# Mutating a minibinder against an Exiguobacterium monooxygenase

The target is an antibiotic biosynthesis monooxygenase from Exiguobacterium, or possibly one domain of it. The site combines a helical surface with a neighbouring strand, and the binder is a helical miniprotein of 90 residues.

Target sequence: MIQLIARIKAHPGQAEQLAHVIEGVILPSRAESGCLTYQAHRAKNDTHVFYFYEQWRDQKAFDDHVASAHYQTYRTDSANLVSDRSLTFLQDVSK

Starting binder: MNRRHLSPRQERRFRRAVRKTIRLLKRYRRTATPEQRVYIDKGIRTGRRMLREGDTEELKDRLRENIYLAFEGDAAAYLELARAMARMDD

Folding the sequences together gives this model.
Amino acid sequence: MIQLIARIKAHPGQAEQLAHVIEGVILPSRAESGCLTYQAHRAKNDTHVFYFYEQWRDQKAFDDHVASAHYQTYRTDSANLVSDRSLTFLQDVSK
Amino acid sequence: MNRRHLSPRQERRFRRAVRKTIRLLKRYRRTATPEQRVYIDKGIRTGRRMLREGDTEELKDRLRENIYLAFEGDAAAYLELARAMARMDD
């Protein structure tokens, strides 16, 4: 299982447009057969910051997601809206 | 750090896969944007650490993170690098 959290931040004035673009990638991503969890949230105390929490069956499933048409469209549509992004792979604390 | 124990044959395959990944990163670097190069250079440094320190999940995850950040917008390059990394576990 691949588990991750991604953080992206919109440029000033671009938060609502970025939210729209993010909304469009959620359902297609959840529909992927390798997707176990796909959640997008907005930081309450900074309207420009968004978090993705994702679980994928395995590395191949995650790699297929990155290469998918809906992910590549999301990247194209968000390219000029995002000022910063990061990705952290996660593991359960008890493991 | 928890390095995976490898047979001599597995060690040769692992090192070969790491070197191939570094060569691909260097090739993509030639036409990369300044932003991509930041992550490519971190990836190359991580690959060199893997050659010194061995097969650990921490270093593989760090390398995957840098490849993702550099190439997530280029499906063909991303898949080529992901395939090269997958051979590290052969």

All structures and effects on binding described here are computed predictions, not bench measurements.

The helical part of the target's site runs from Gln59 to Arg75, and the strand from Arg85 to Phe89. The binder meets them with Arg64 and Tyr68 on helix 3, Glu72 in the following loop, and Ala75, Tyr78, Leu79 and Ala82 on helix 4. Each variant carries mutations in the binder and is compared with the template, the best design so far.

## Leu79Phe

Leu79, on binder helix 4, rests against target Asp63 and Ala67. As for Leu79Phe, the variant is predicted to bind far more loosely, so the starting design remains the template. No reliable docking emerges to show new contacts. The rigid ring may simply be too large for the space between the helices.

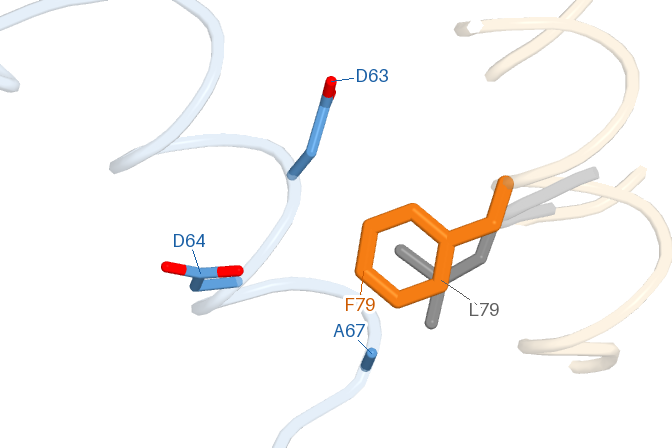
Leu79Phe beside target Asp63, Asp64 and Ala67, with the old side chain in gray, the new one in orange and target residues in blue. These views use one predicted model apiece and draw its polar contacts as dashes; the text counts only contacts that most of the models share.

## Pro8Arg + Ala75Val

Pro8, on binder helix 1, has no lasting contact with the target, while Ala75 on helix 4 touches target Ala67 and Gln72. The double mutant looks like an improvement in the prediction and becomes the template.

Val75 keeps the same partners. Elsewhere, binder Glu65 gains a hydrogen bond to the backbone of target Phe89, and binder Leu79 loses touch with target Asp63. The binder may be seated a little differently, but neither mutation can be credited alone.

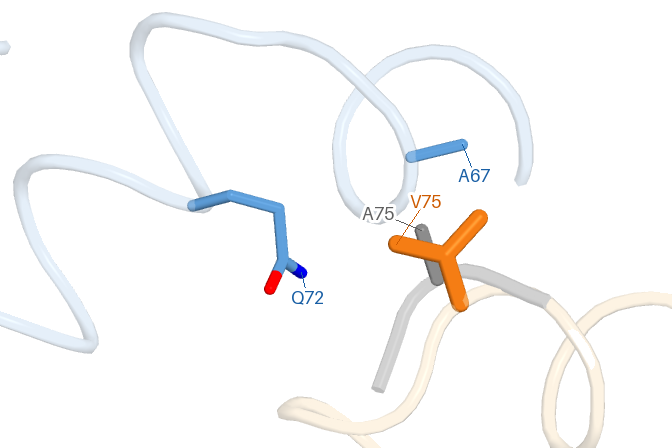
Ala75Val with target Ala67 and Gln72.

## Glu65Lys + Glu72Ile

Binder Glu65, on helix 3, lies against target Leu87 and Phe89 as it makes that backbone bond. Binder Glu72 hydrogen-bonds to target Tyr71, forms salt bridges with target Arg75 and Arg85, and has a backbone hydrogen bond to target Gln72. With both mutations, the predicted hold loosens sharply, and the template stays.

The binder finds no convincing position. Lysine may disrupt the strand contact, or branched isoleucine may strain the loop; this pair cannot separate the two.

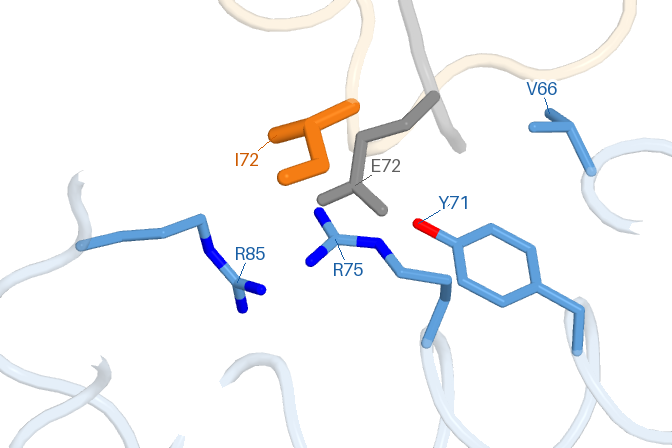
Glu72Ile among target Val66, Tyr71, Arg75 and Arg85.

## Ala82Met

Ala82, on binder helix 4, only grazes target Asp63. The Ala82Met variant is predicted to bind much like the template and is not kept. Methionine reaches target Gln59 and Asp63, but binder Leu79 comes away from target Ala67. The gain and loss may cancel, and a greasy side chain probably earns little against polar partners.

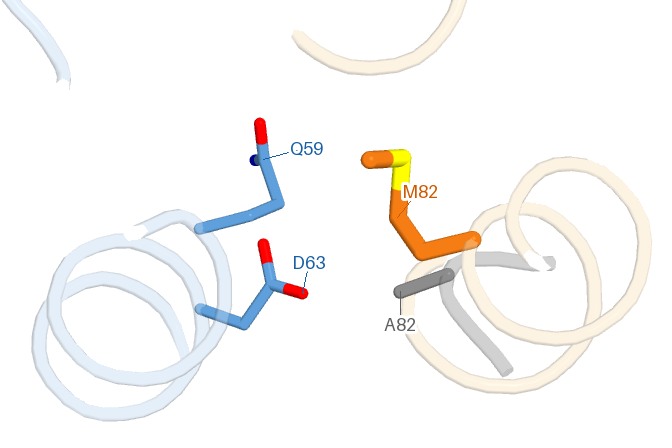
Ala82Met next to target Gln59 and Asp63.

## Glu35Pro

Glu35, on binder helix 2, brushes target Arg85. Honestly, the modelled Glu35Pro mutant looks like a step backward, and it is dropped. Proline makes no persistent contact with the target. Removing a negative charge near the arginine could cost some attraction, and proline's constrained backbone could also alter the helix.

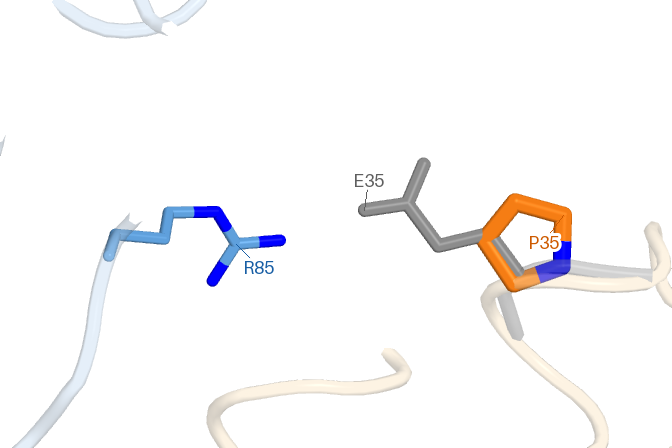
Glu35Pro with target Arg85.

## Glu72Trp

In the binder's loop, Glu72 engages target Tyr71, Gln72, Arg75 and Arg85. With Glu72Trp, the computed grip weakens greatly, and the template is retained.

Tryptophan lies against target Tyr74, Arg75 and Arg85, with a backbone hydrogen bond to Arg75. Target Val66 now touches binder Val75 and loses binder Tyr68, while binder Leu69 gives up a backbone hydrogen bond to target Arg85. The bulky indole seems to find room at its neighbours' expense.

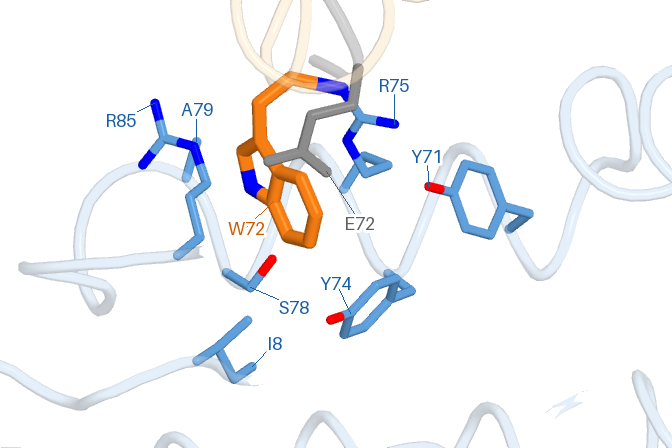
Glu72Trp, with the old binder laid onto the new pose, among target Ile8, Tyr71, Tyr74, Arg75, Ser78, Ala79 and Arg85.

## Tyr78Val + Leu79Val

On binder helix 4, Tyr78 hydrogen-bonds to target Asp63 and covers both it and Val66, while binder Leu79 touches target Ala67. For the double valine variant, the prediction is much looser binding, so it is discarded.

No trustworthy complex results. Valine is shorter than either original residue, lacks the hydroxyl and is less comfortable in a helix, so either substitution could be responsible.

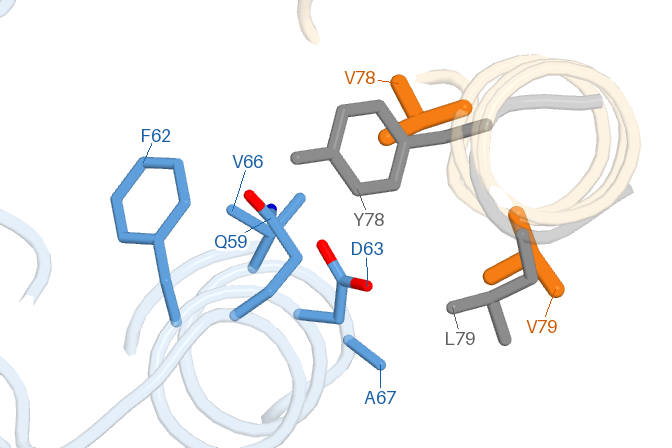
Tyr78Val + Leu79Val opposite target Gln59, Phe62, Asp63, Val66 and Ala67.

## Val38Lys

Val38, on binder helix 2, has no regular partner on the target. The Val38Lys mutant looks like a wash in the prediction and is not carried forward. Lysine finds no partner either, which suggests that the position lies too far from the interface for this charge to matter.

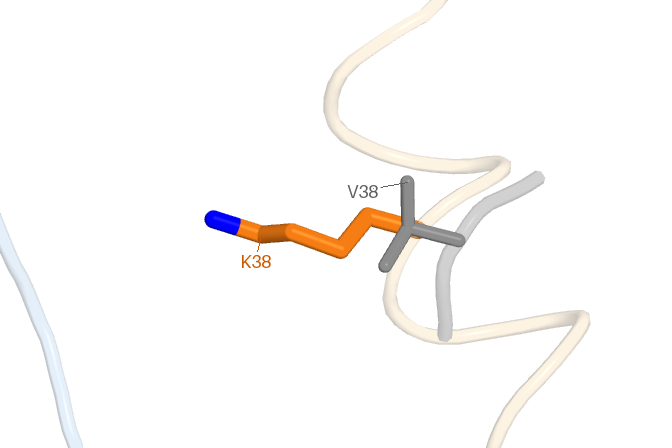
Val38Lys, with no target residue near enough to draw.

## Glu65Asn

Binder Glu65 sits against Leu87 and Phe89 of the target's strand and hydrogen-bonds to the Phe89 backbone. With Glu65Asn, the modelled hold loosens drastically, so glutamate stays. The binder's placement becomes uncertain. Asparagine can form hydrogen bonds, but it is neutral and one carbon shorter, and may fail to reach the strand.

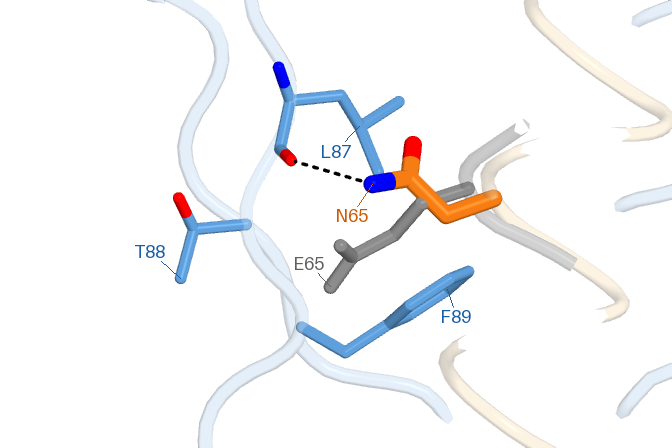
Glu65Asn beside target Leu87, Thr88 and Phe89.

## Glu65Phe

The same binder glutamate, whose target partners Leu87 and Phe89 are both hydrophobic, now becomes phenylalanine. This variant is expected to bind far more loosely and is set aside.

There is again no dependable pose to inspect. A phenyl ring cannot replace the hydrogen bond to the strand, so I infer that glutamate's reach and polar tip matter more here than added hydrophobic surface.

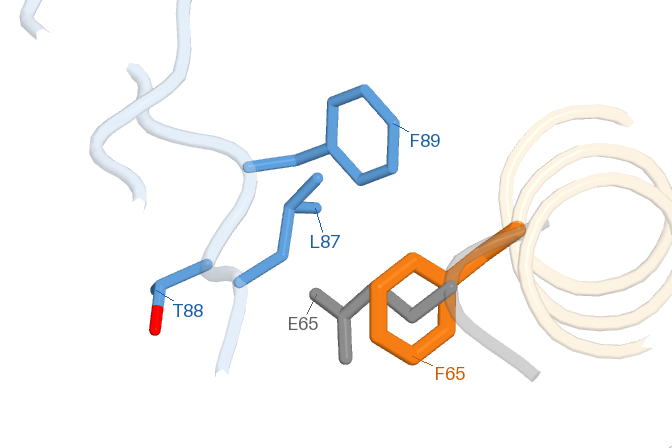
Glu65Phe beside target Leu87, Thr88 and Phe89.

## Glu72Phe + Tyr78Asn

Binder Glu72 contacts target Tyr71, Gln72, Arg75 and Arg85, and binder Tyr78 covers target Asp63 and Val66. Frankly, this double mutant looks like a long step backward in predicted binding, and the template stands.

Phe72 leans on target Tyr71, Gln72 and Arg75, Asn78 has no stable partner, and the binder shifts. Its Glu35 now forms a salt bridge with target Arg75 and touches target Ala79, and its Tyr39 hydrogen-bonds to the backbone of target Arg85. However, binder Asp61 and Arg64 leave target Phe89, and binder Tyr68 loses its hydrogen bond to target Tyr71. The new contacts apparently cannot repay those losses.

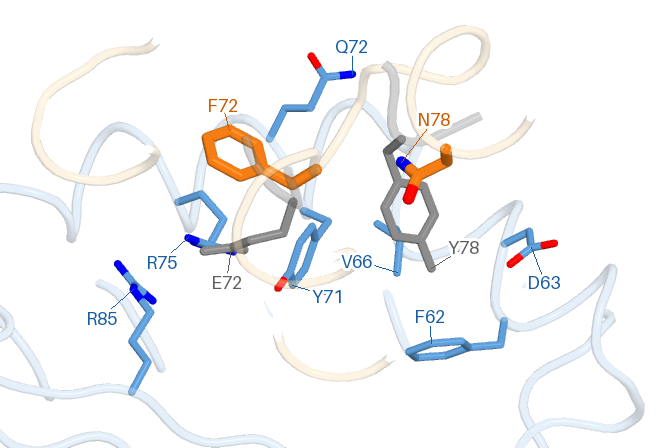
Glu72Phe + Tyr78Asn with target Phe62, Asp63, Val66, Tyr71, Gln72, Arg75 and Arg85.

## Glu65Arg + Glu72Lys

This variant reverses two binder charges: Glu65, against target Leu87 and Phe89, and Glu72, paired with target Arg75 and Arg85. With both reversals, the predicted hold is far weaker, and neither is kept.

The binder has no well-defined seat. Lysine is plausibly repelled by the target's arginines, and an arginine side chain cannot accept a hydrogen bond as Glu65 can, though the share of each is unknown.

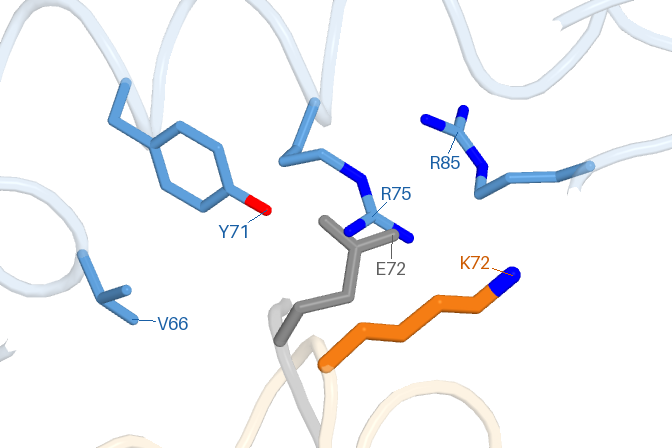
Glu72Lys among target Val66, Tyr71, Arg75 and Arg85.

## Glu72Gly

Glycine removes the binder side chain that bonds to target Tyr71, Arg75 and Arg85. The Glu72Gly variant is predicted to bind more tightly and becomes the template.

At this position only the backbone hydrogen bond to target Gln72 survives, and binder Leu69 also loses its backbone bond to target Arg85. The contacts therefore do not explain the gain. Glycine may let the loop turn with less strain, and exposed salt bridges often yield little once the cost of shedding water is paid.

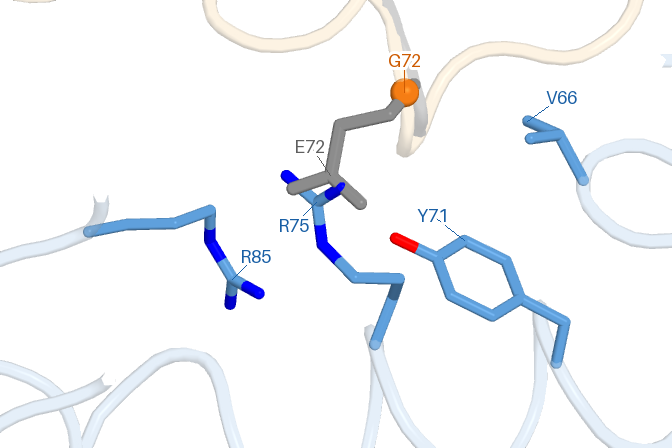
Glu72Gly among target Val66, Tyr71, Arg75 and Arg85.

## Arg64Val + Leu69Ile

On binder helix 3, Arg64 lies against target Phe89, and Leu69 against target Arg85 and Ser86. The modelled double mutant looks like a major setback and is dropped.

Val64 still touches target Phe89, but binder Ile69 and Tyr68 now make backbone hydrogen bonds to target Arg75. Binder Glu65 loses both its packing and its hydrogen bond at target Phe89. Two beta-branched residues may disturb how the helix lines up with the strand, although neither is tested alone.

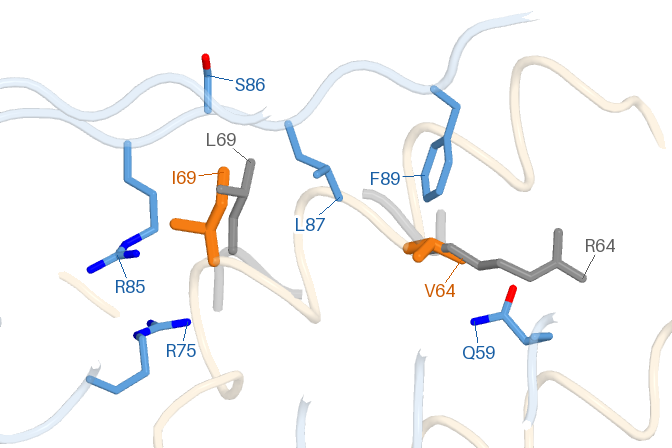
Arg64Val + Leu69Ile with target Gln59, Arg75, Arg85, Ser86, Leu87 and Phe89.

## Val75Ala

Binder Val75, touching target Ala67 and Gln72, returns to the original alanine. With Val75Ala, the predicted hold tightens, and this becomes the template, still carrying Arg8 and Gly72.

Alanine keeps both partners, and binder Ala82 now settles against target Asp63. The smaller residue may let helix 4 lie closer, at least alongside Gly72. The earlier gain could thus have come from Pro8Arg, but the loop has changed since, so that remains unproven.

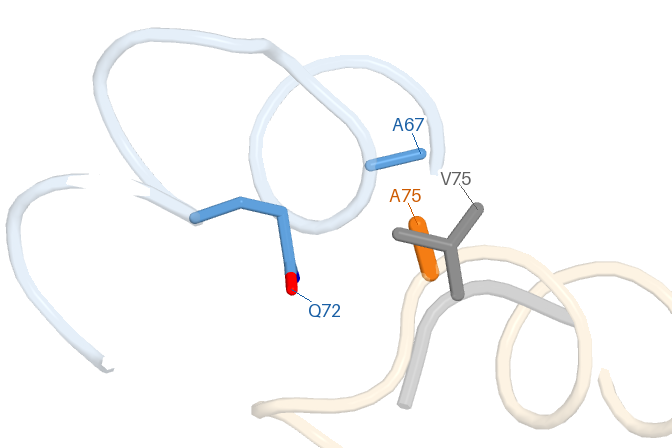
Val75Ala with target Ala67 and Gln72.

## Gly72Ala + Tyr78Trp

Binder Gly72 offers just its backbone bond to target Gln72, while binder Tyr78 hydrogen-bonds to target Asp63 and covers it and Val66. With both enlarged, the variant is predicted to bind more loosely and is not adopted.

Ala72 keeps the backbone bond and touches target Tyr71. Trp78 spreads over target Phe62, Asp63 and Val66, hydrogen-bonding to the Asp63 backbone. Lost loop freedom or the loss of tyrosine's hydroxyl could outweigh the extra packing.

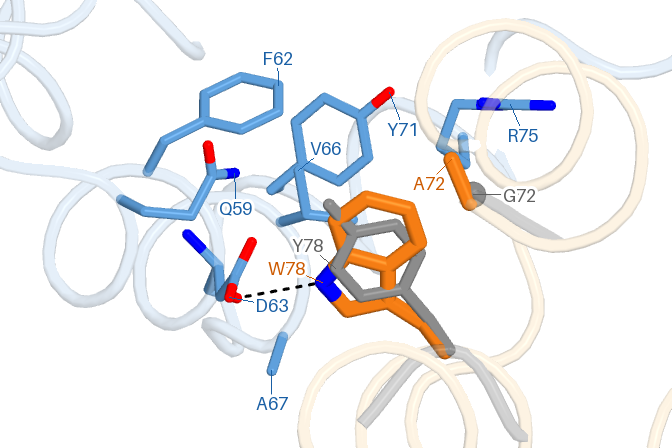
Gly72Ala + Tyr78Trp with target Gln59, Phe62, Asp63, Val66, Ala67, Tyr71 and Arg75.

## Asp61Phe

Asp61, on binder helix 3, touches target Phe89. Honestly, the Asp61Phe mutant looks like a wash in computed binding, so the template stays. The ring keeps that contact and adds target Ile2, but this edge of the interface may be too exposed for the extra surface to count.

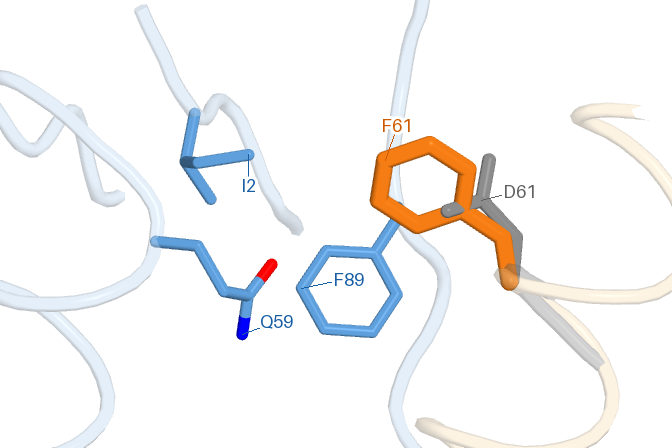
Asp61Phe near target Ile2, Gln59 and Phe89.

## The final design: Pro8Arg + Glu72Gly

The best design overall is the template left by Val75Ala. It differs from the start only by Pro8Arg + Glu72Gly, yet is predicted to bind far better, with a confidently modelled interface.

Final binder: MNRRHLSRRQERRFRRAVRKTIRLLKRYRRTATPEQRVYIDKGIRTGRRMLREGDTEELKDRLRENIYLAFGGDAAAYLELARAMARMDD

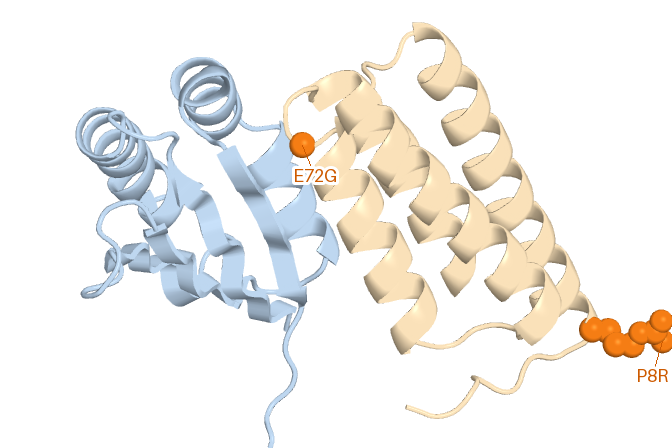
The whole final complex, with the target in pale blue, the binder in pale orange and side chains that differ from the start as orange spheres.

## What this target wants from a binder

Along the target's strand, the predictions favor glutamate at binder position 65, hydrogen-bonded to the backbone of target Phe89; asparagine and phenylalanine each fare far worse. Binder Arg64, against target Gln59 and Phe89, and binder Leu69, against target Arg85 and Ser86, are best kept, though they are only tested together. Binder Tyr68 lies among target Phe62, Val66, Tyr71 and Leu87 and looks central, but is never mutated.

Against the target's helical surface, the predictions favor glycine at binder position 72 and, with it, alanine at 75. They also favor binder Tyr78, bonded to target Asp63, and binder Leu79, against target Asp63 and Ala67, although the evidence for Tyr78 comes only from paired mutations. Binder Arg8 is retained without an evident interface role, and the changes tried at binder positions 38, 61 and 82 make little predicted difference.

In the binder, the predictions argue against bulk at 72, phenylalanine at 79, proline at 35, reversing the charges at 65 and 72 together, and the beta-branched pairs tried in helices 3 and 4. They favor a compact loop and helices that keep their seating over larger side chains that merely add contacts.